The target is a zinc ribbon domain-containing protein from Sulfolobaceae.

Target sequence: MRKMERQIEVGVKCKECGTINKRGRLFCYNCGSLIENEEVKDKILTTYLYNIVTNIDKMSEVLDAKKDYVLGDSLKADYYIEFKDHIELIFIIKSYNEFIRFIPASVNKNRIRYVLILAFKEKNVLEMANMRDDVDMYKLAIIHGEYKLIPLTNNNEK

Starting nanobody, numbered sequentially along the chain: QVQLVESGGGLVQPGGSLRLSCAASGIDGIVLPMGWYRQAPGKQRELVARSNNFGRTKYADSVKGRFTISRDNDKSTVYLQMNSLKPEDTAVYYCNILQFNPDDFSITTSWGQGTQVTVSS

Predicted starting complex, target first:
């Protein structure tokens, strides 16, 4: 019976805190972390990439772009864009714990900009905004089913 | 795949005008910025003008007030109206488009073969 089957699969466990959430919730009601699925991540990336490539004042010539880029042995970017004058590495940050543990490379030889998309219910992240000149931060907001990326750093304000 | 056909270049006197056209075909993604770059002998290629899907434009400082970019999204065509031409505008002009495909997240850049503009004093 499909109704009973759906009630049996009533919840999705939050990977961060373990709380069972109703199916369909985007954020855990207990800790605010993203209840991850691939469609949500893809929609976040599509939103960011569309905004970047249409931003005529900031965009330079694109030389290369790839999804799921690996830096060295331990850091995986959700997207890589190489511009003529810099590289963007884009990270979808799914929880507050991921945010506070994020460590960009200490030496920035290739004009890398780290783009953090904070895809969790925010608590006190504004105090940590603008701590590094090579880090751009955005907050994910969903308004009437539309994904919006709200800049948290001053260098995004155009 | 994507092909860019440029036209409208030529030889012109200082103070004259030219209109460049670039028609794109074979587009399989969302066409985003379209624009014009130029390269003079011995120099690096530089942005001349760029336009996005929303009618926003950006111009090199050296051409502001003299050049106008426009686009016809229905025909996937971008134009460059060049007025008050100067000898320093002499260059090969290249059309450029950028595509984004949300199905595979690819971003691709396509270039035309170039059209010569010569402004002789």
């Amino acid at each position: 019976m499909r109704k009973m089957e759906r009630q049996i699969e009533v919840g999705v466990k939050c990977k961060e805190c373990g709380t069972i959430n109703k199916r369909g919730r985007l954020f855990c009601y207990n800790c605010g972390s993203l209840i991850e699925n691939e469609e949500v991540k893809d929609k976040i990336l599509t939103t960011y990439l569309y905004n970047i490539v249409t931003n005529i004042d900031k965009m330079s010539e694109v030389l290369d772009a790839k999804k799921d880029y690996v830096l060295g042995d331990s850091l995986k970017a959700d997207y890589y864009i190489e511009f003529k004058d810099h590289i963007e590495l884009i990270f979808i940050i799914k929880s507050y714990n991921e945010f506070i543990r994020f460590i960009p490379a200490s030496v920035n030889k290739n004009r890398i900009r780290y783009v953090l998309i904070l895809a969790f219910k925010e608590k006190n992240v504004l105090e940590m905004a603008n701590m590094r000149d090579d880090v751009d931060m955005y907050k994910l907001a969903i308004i009437h089913g539309e994904y919006k990326l709200i800049p948290l750093t001053n260098n995004n304000e155009k | 795949q994507v092909q860019l056909v440029e036209s409208g270049g030529g030889l012109v006197q200082p103070g004259g005008s030219l209109r460049l056209s670039c028609a794109a075909s074979g587009i399989d993604g969302i066409v985003l910025p379209m624009g014009w770059y130029r390269q003079a002998p011995g120099k690096q290629r530089e942005l001349v003008a760029r336009s996005n899907n929303f009618g926003r434009t950006k111009y090199a400082d050296s051409v502001k007030g003299r050049f106008t970019i426009s686009r016809d999204n229905d025909k996937s065509t971008v134009y460059l109206q060049m007025n008050s031409l100067k000898p320093e505008d002499t260059a090969v002009y290249y059309c450029n488009i950028l595509q984004f495909n949300p199905d595979d997240f690819s971003i691709t850049t396509s270039w035309g073969q170039g059209t010569q503009v010569t402004v002789s004093s």

All structures and binding outcomes here are computed predictions, not measurements.

A quick pass on N52→F predicts a large loss of binding. In the starting design, N52 in the binder's CDR2 hydrogen-bonds to the backbone of target T54. Phenylalanine cannot make that side-chain bond and needs more room. Either could matter, but the mutant cannot be placed reliably on the target, and the starting design remains the current lead.

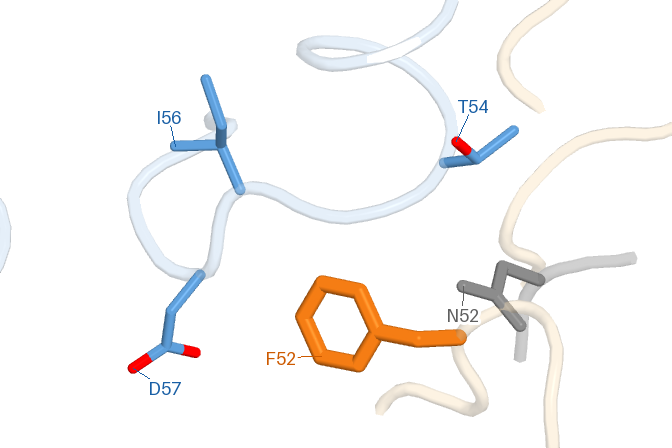
N52→F near target T54, I56 and D57, with the old side chain gray, the new one orange and target residues blue. Throughout, dashed lines are the polar contacts of just the one model drawn; the discussion ignores those that don't recur across predictions.

Under P33→T, the interface is predicted to become stronger, and this mutant becomes the current lead. Both residues at this CDR1 position rest against target M59, so the benefit may come from adjustments nearby. Binder L32 gains contact with target L49, and binder N52 moves its hydrogen bond to the backbone of target V53, although CDR3 gives up some packing.

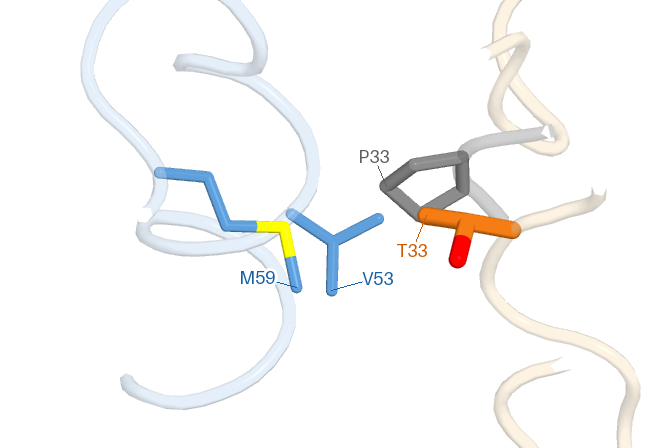
P33→T beside target V53 and M59.

The T33→S mutant's predicted engagement with the target fades sharply, leaving no trustworthy bound structure. Serine keeps the hydroxyl but lacks threonine's methyl group. Since proline and threonine both pack against target M59, the position probably needs some nonpolar bulk.

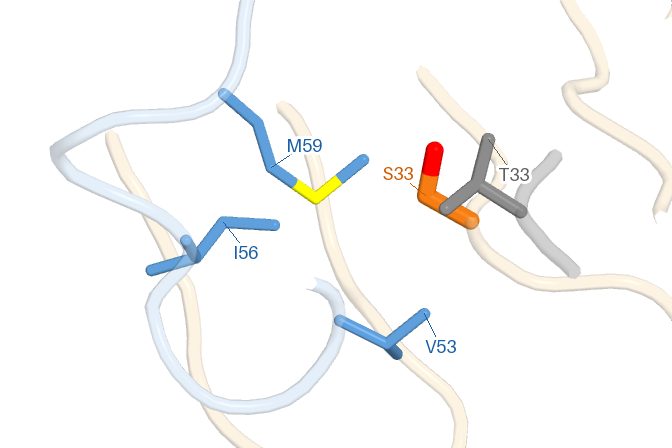
T33→S with target V53, I56 and M59.

The D104→S mutant is expected to bind far more weakly than the current lead. D104 in CDR3 only grazes target K67, and the mutant has no dependable placement, so contacts do not explain the loss. The aspartate might support the loop's shape or supply a useful charge.

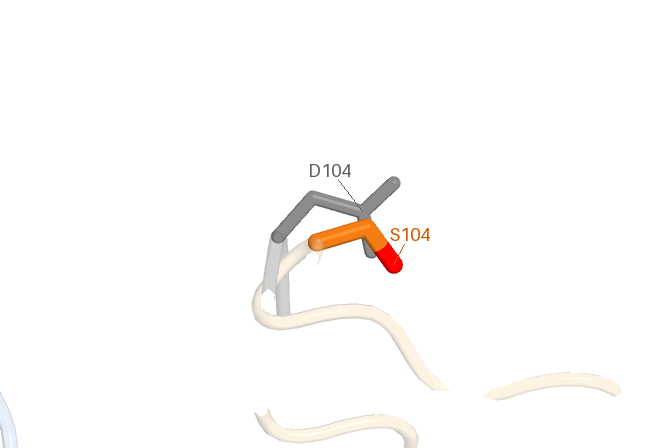
D104→S, with no target residue close enough to be drawn.

A first look at L32→Y + F54→L suggests better predicted binding, and both mutations pass into the current lead. In CDR1, Y32 keeps the leucine's contacts with target Y50 and V53 and trades L49 for T54. In CDR2, the smaller L54 still lies against target Y50 and T54 but leaves V53.

Polar contacts shift too. Binder T33 and N52 now hydrogen-bond to the backbones of target V53 and T54, respectively, and binder K58 exchanges its bond to the backbone of target D57 for a salt bridge. The pair may seat the loops better on this helix, but neither mutation can be credited alone.

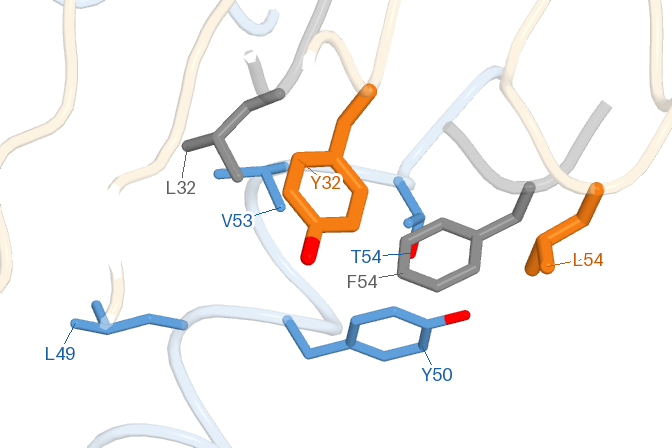
L32→Y + F54→L against target L49, Y50, V53 and T54.

Under R50→Q + F105→D, the modelled interface becomes much weaker, with no convincing bound arrangement. R50 in CDR2 normally packs against target I56 and bonds to its backbone. F105 in CDR3 sits among target D42, L45, T46, K67 and Y79. Aspartate there would remove a broad nonpolar surface and bring negative charge near target D42, while glutamine shortens the reach toward target I56. Either change could be responsible.

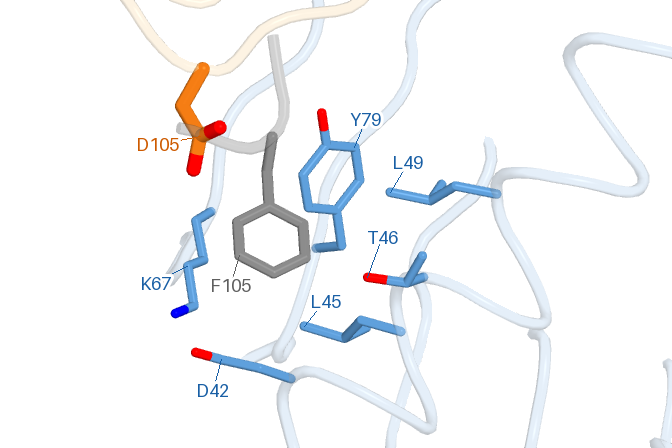
F105→D, laid onto the earlier design's pose, among target D42, L45, T46, L49, K67 and Y79.

The L98→I mutant's engagement with the target is predicted to fade. This CDR3 side chain moves from target V53 to M59, and binder Y32 loses its contacts with the target helix. Isoleucine branches closer to the backbone than leucine, a shape that may reach V53 less well.

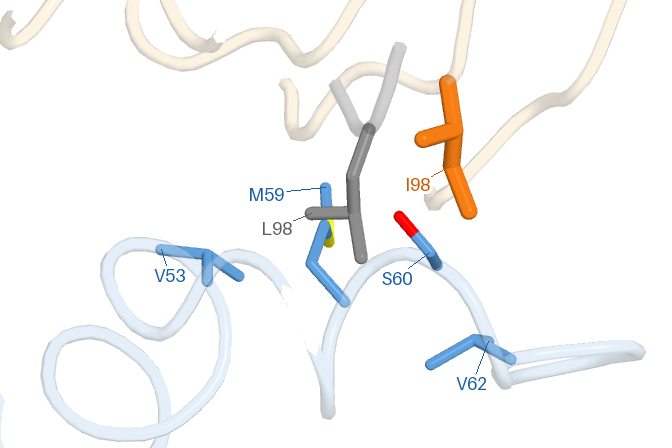
L98→I near target V53, M59, S60 and V62.

The S51→W + L98→V mutant is expected to show much weaker binding than the current lead. Binder position 51 in CDR2 hardly meets target I56 with either side chain. V98, branched like isoleucine, makes the same switch from target V53 to M59. This fits a preference for leucine, though the bulky tryptophan could also disturb the binder itself.

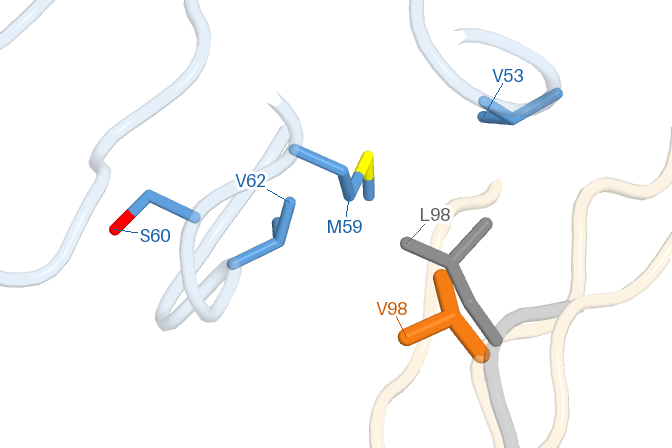
L98→V near target V53, M59, S60 and V62.

A quick pass on T109→K predicts that it hurts binding. T109 in CDR3 packs against target E61 and hydrogen-bonds to the backbone of target V62. Lysine loses both interactions, only brushes target S60 and V62, and forms no salt bridge with E61. Binder Y32 also leaves the helix. A short polar side chain seems better suited to this target loop.

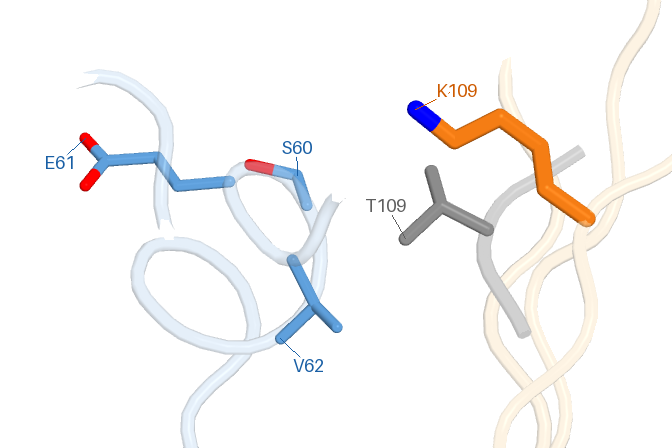
T109→K beside target S60, E61 and V62.

Under R56→K, the predicted interface becomes neither stronger nor weaker. Both long, positive side chains at this CDR2 position lie against target I56, so arginine's guanidinium group appears dispensable. The current lead keeps R56.

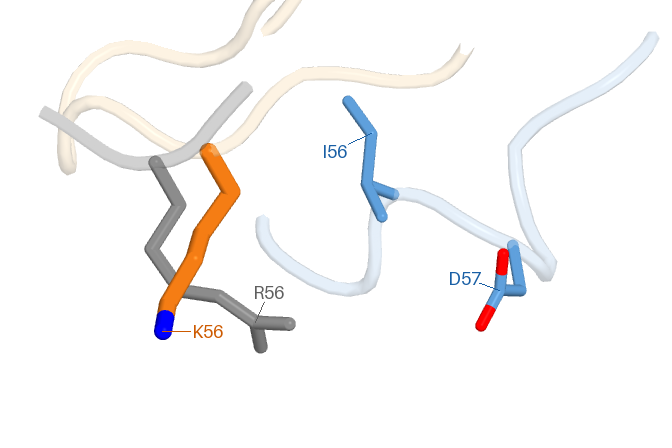
R56→K next to target I56 and D57.

The T109→R mutant's computed engagement with the target weakens. The hydrogen bond to the backbone of target V62 survives, but the packing against target E61 goes, as do the helix contacts of binder Y32. Keeping that bond is apparently not enough to replace threonine.

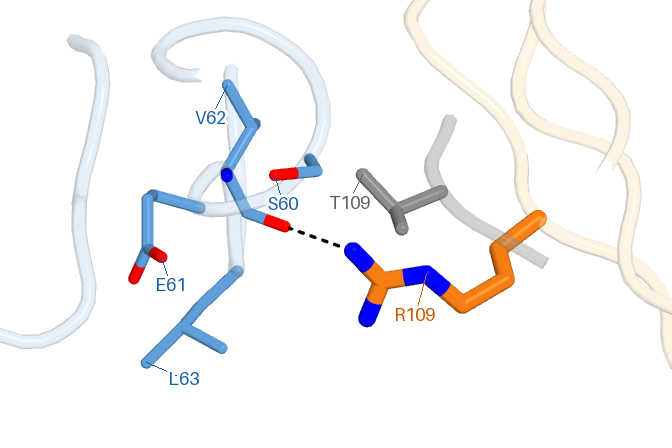
T109→R with target S60, E61, V62 and L63.

The T109→H mutant is expected to bind far more weakly than the current lead. No reliable complex emerges, so its contacts are unknown. A rigid ring may fit poorly where threonine approaches target E61 and V62, consistent with the losses for the other larger residues.

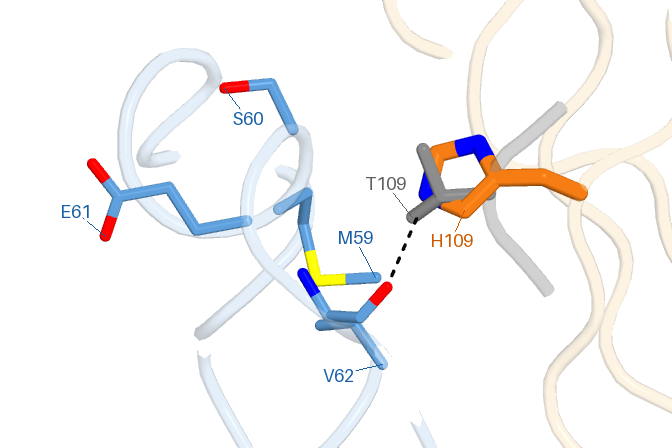
T109→H with target M59, S60, E61 and V62.

A first look at F100→L predicts severe harm to binding. The ring of F100 in CDR3 spans target T46, L49 and V53. Leucine retains L49 and V53 but misses T46, and binder L54 loses target T54. Reduced coverage of the helix is a plausible cause, though the T46 contact alone is an unlikely explanation, since it also disappears with the favorable P33→T.

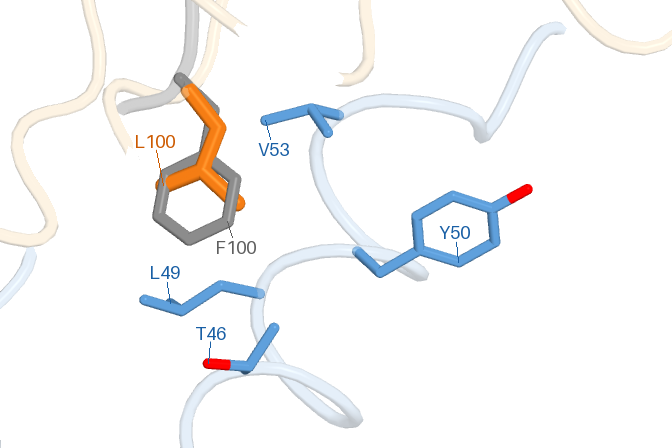
F100→L against target T46, L49, Y50 and V53.

Under I107→L, the interface is predicted to strengthen, and the mutation joins the current lead. This CDR3 residue keeps target V62 and A65 and exchanges V53 for I81 on a strand. Moving the branch outward may suit this hydrophobic patch better. Binder T109 adds packing against target V62, and binder V31 takes up target Y50 and V53 as Y32 withdraws. Y32 also withdraws in several mutants predicted to be weaker, so that shift alone does not account for their losses.

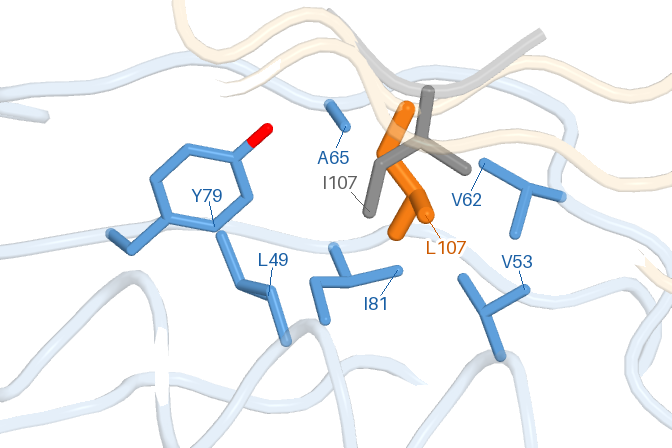
I107→L among target L49, V53, V62, A65, Y79 and I81.

The N52→W + F100→T mutant's predicted engagement falls steeply, and its position on the target is uncertain. Tryptophan replaces a small residue that bonds to the backbone of target T54 and touches I56, while threonine removes the ring covering target T46 and L49. Both resemble earlier unfavorable changes, but their effects cannot be separated.

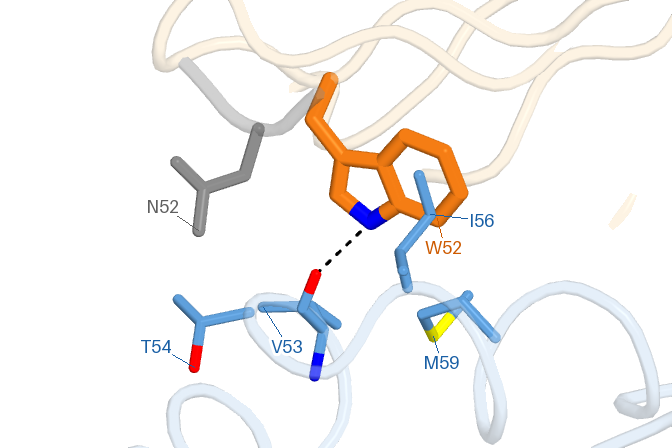
N52→W near target V53, T54, I56 and M59.

The F100→I mutant is expected to show far weaker binding than the current lead, with no credible bound structure. Isoleucine is nonpolar but probably cannot cover target T46 and L49 as a flat ring does. As with leucine, hydrophobicity alone seems insufficient.

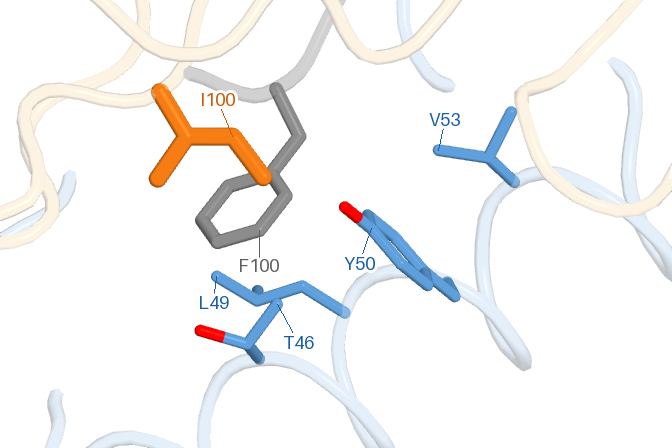
F100→I against target T46, L49, Y50 and V53.

The best design overall carries L32→Y + P33→T + F54→L + I107→L. It has a confidently modelled interface and is predicted to bind far better than the start.

Its sequence: QVQLVESGGGLVQPGGSLRLSCAASGIDGIVYTMGWYRQAPGKQRELVARSNNLGRTKYADSVKGRFTISRDNDKSTVYLQMNSLKPEDTAVYYCNILQFNPDDFSLTTSWGQGTQVTVSS

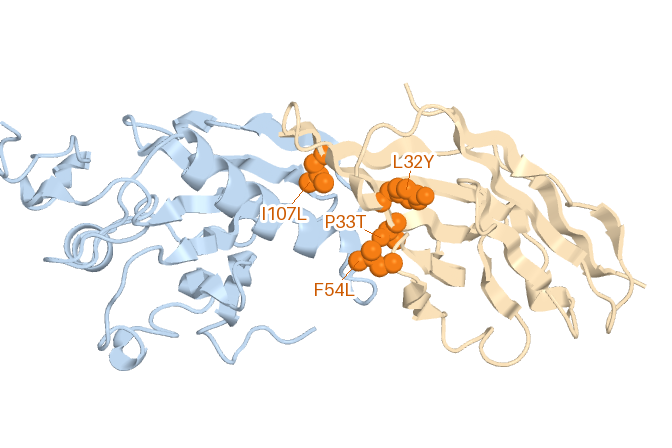
The whole final complex, with the target pale blue, the binder pale orange and the mutated side chains as orange spheres.

The predictions favor a binder whose CDR3 covers the target's nonpolar surface with closely fitting shapes. That means phenylalanine at binder position 100 against target T46 and L49, leucine at 98 against target V53, and leucine at 107 against target V62, A65 and I81. Binder F105 adds packing around target L45 and a backbone bond to target Y79, though its contribution is not isolated. Near target Y50 and T54, the predictions favor binder Y32 and L54 as a pair, with V31 and L54 making the final contacts.

Around this core, they favor compact polar residues that bond to the target's backbone: binder T33 to target V53, binder N52 to target T54, and binder T109 to target V62. Binder R50 and K58 hold the target's I56 and D57 loop, and framework W111 meets target E61. The changes to avoid in the binder are aromatics at 52, large or positive residues at 109, branching next to the backbone at 98, loss of the ring at 100, and serine at 33 or 104.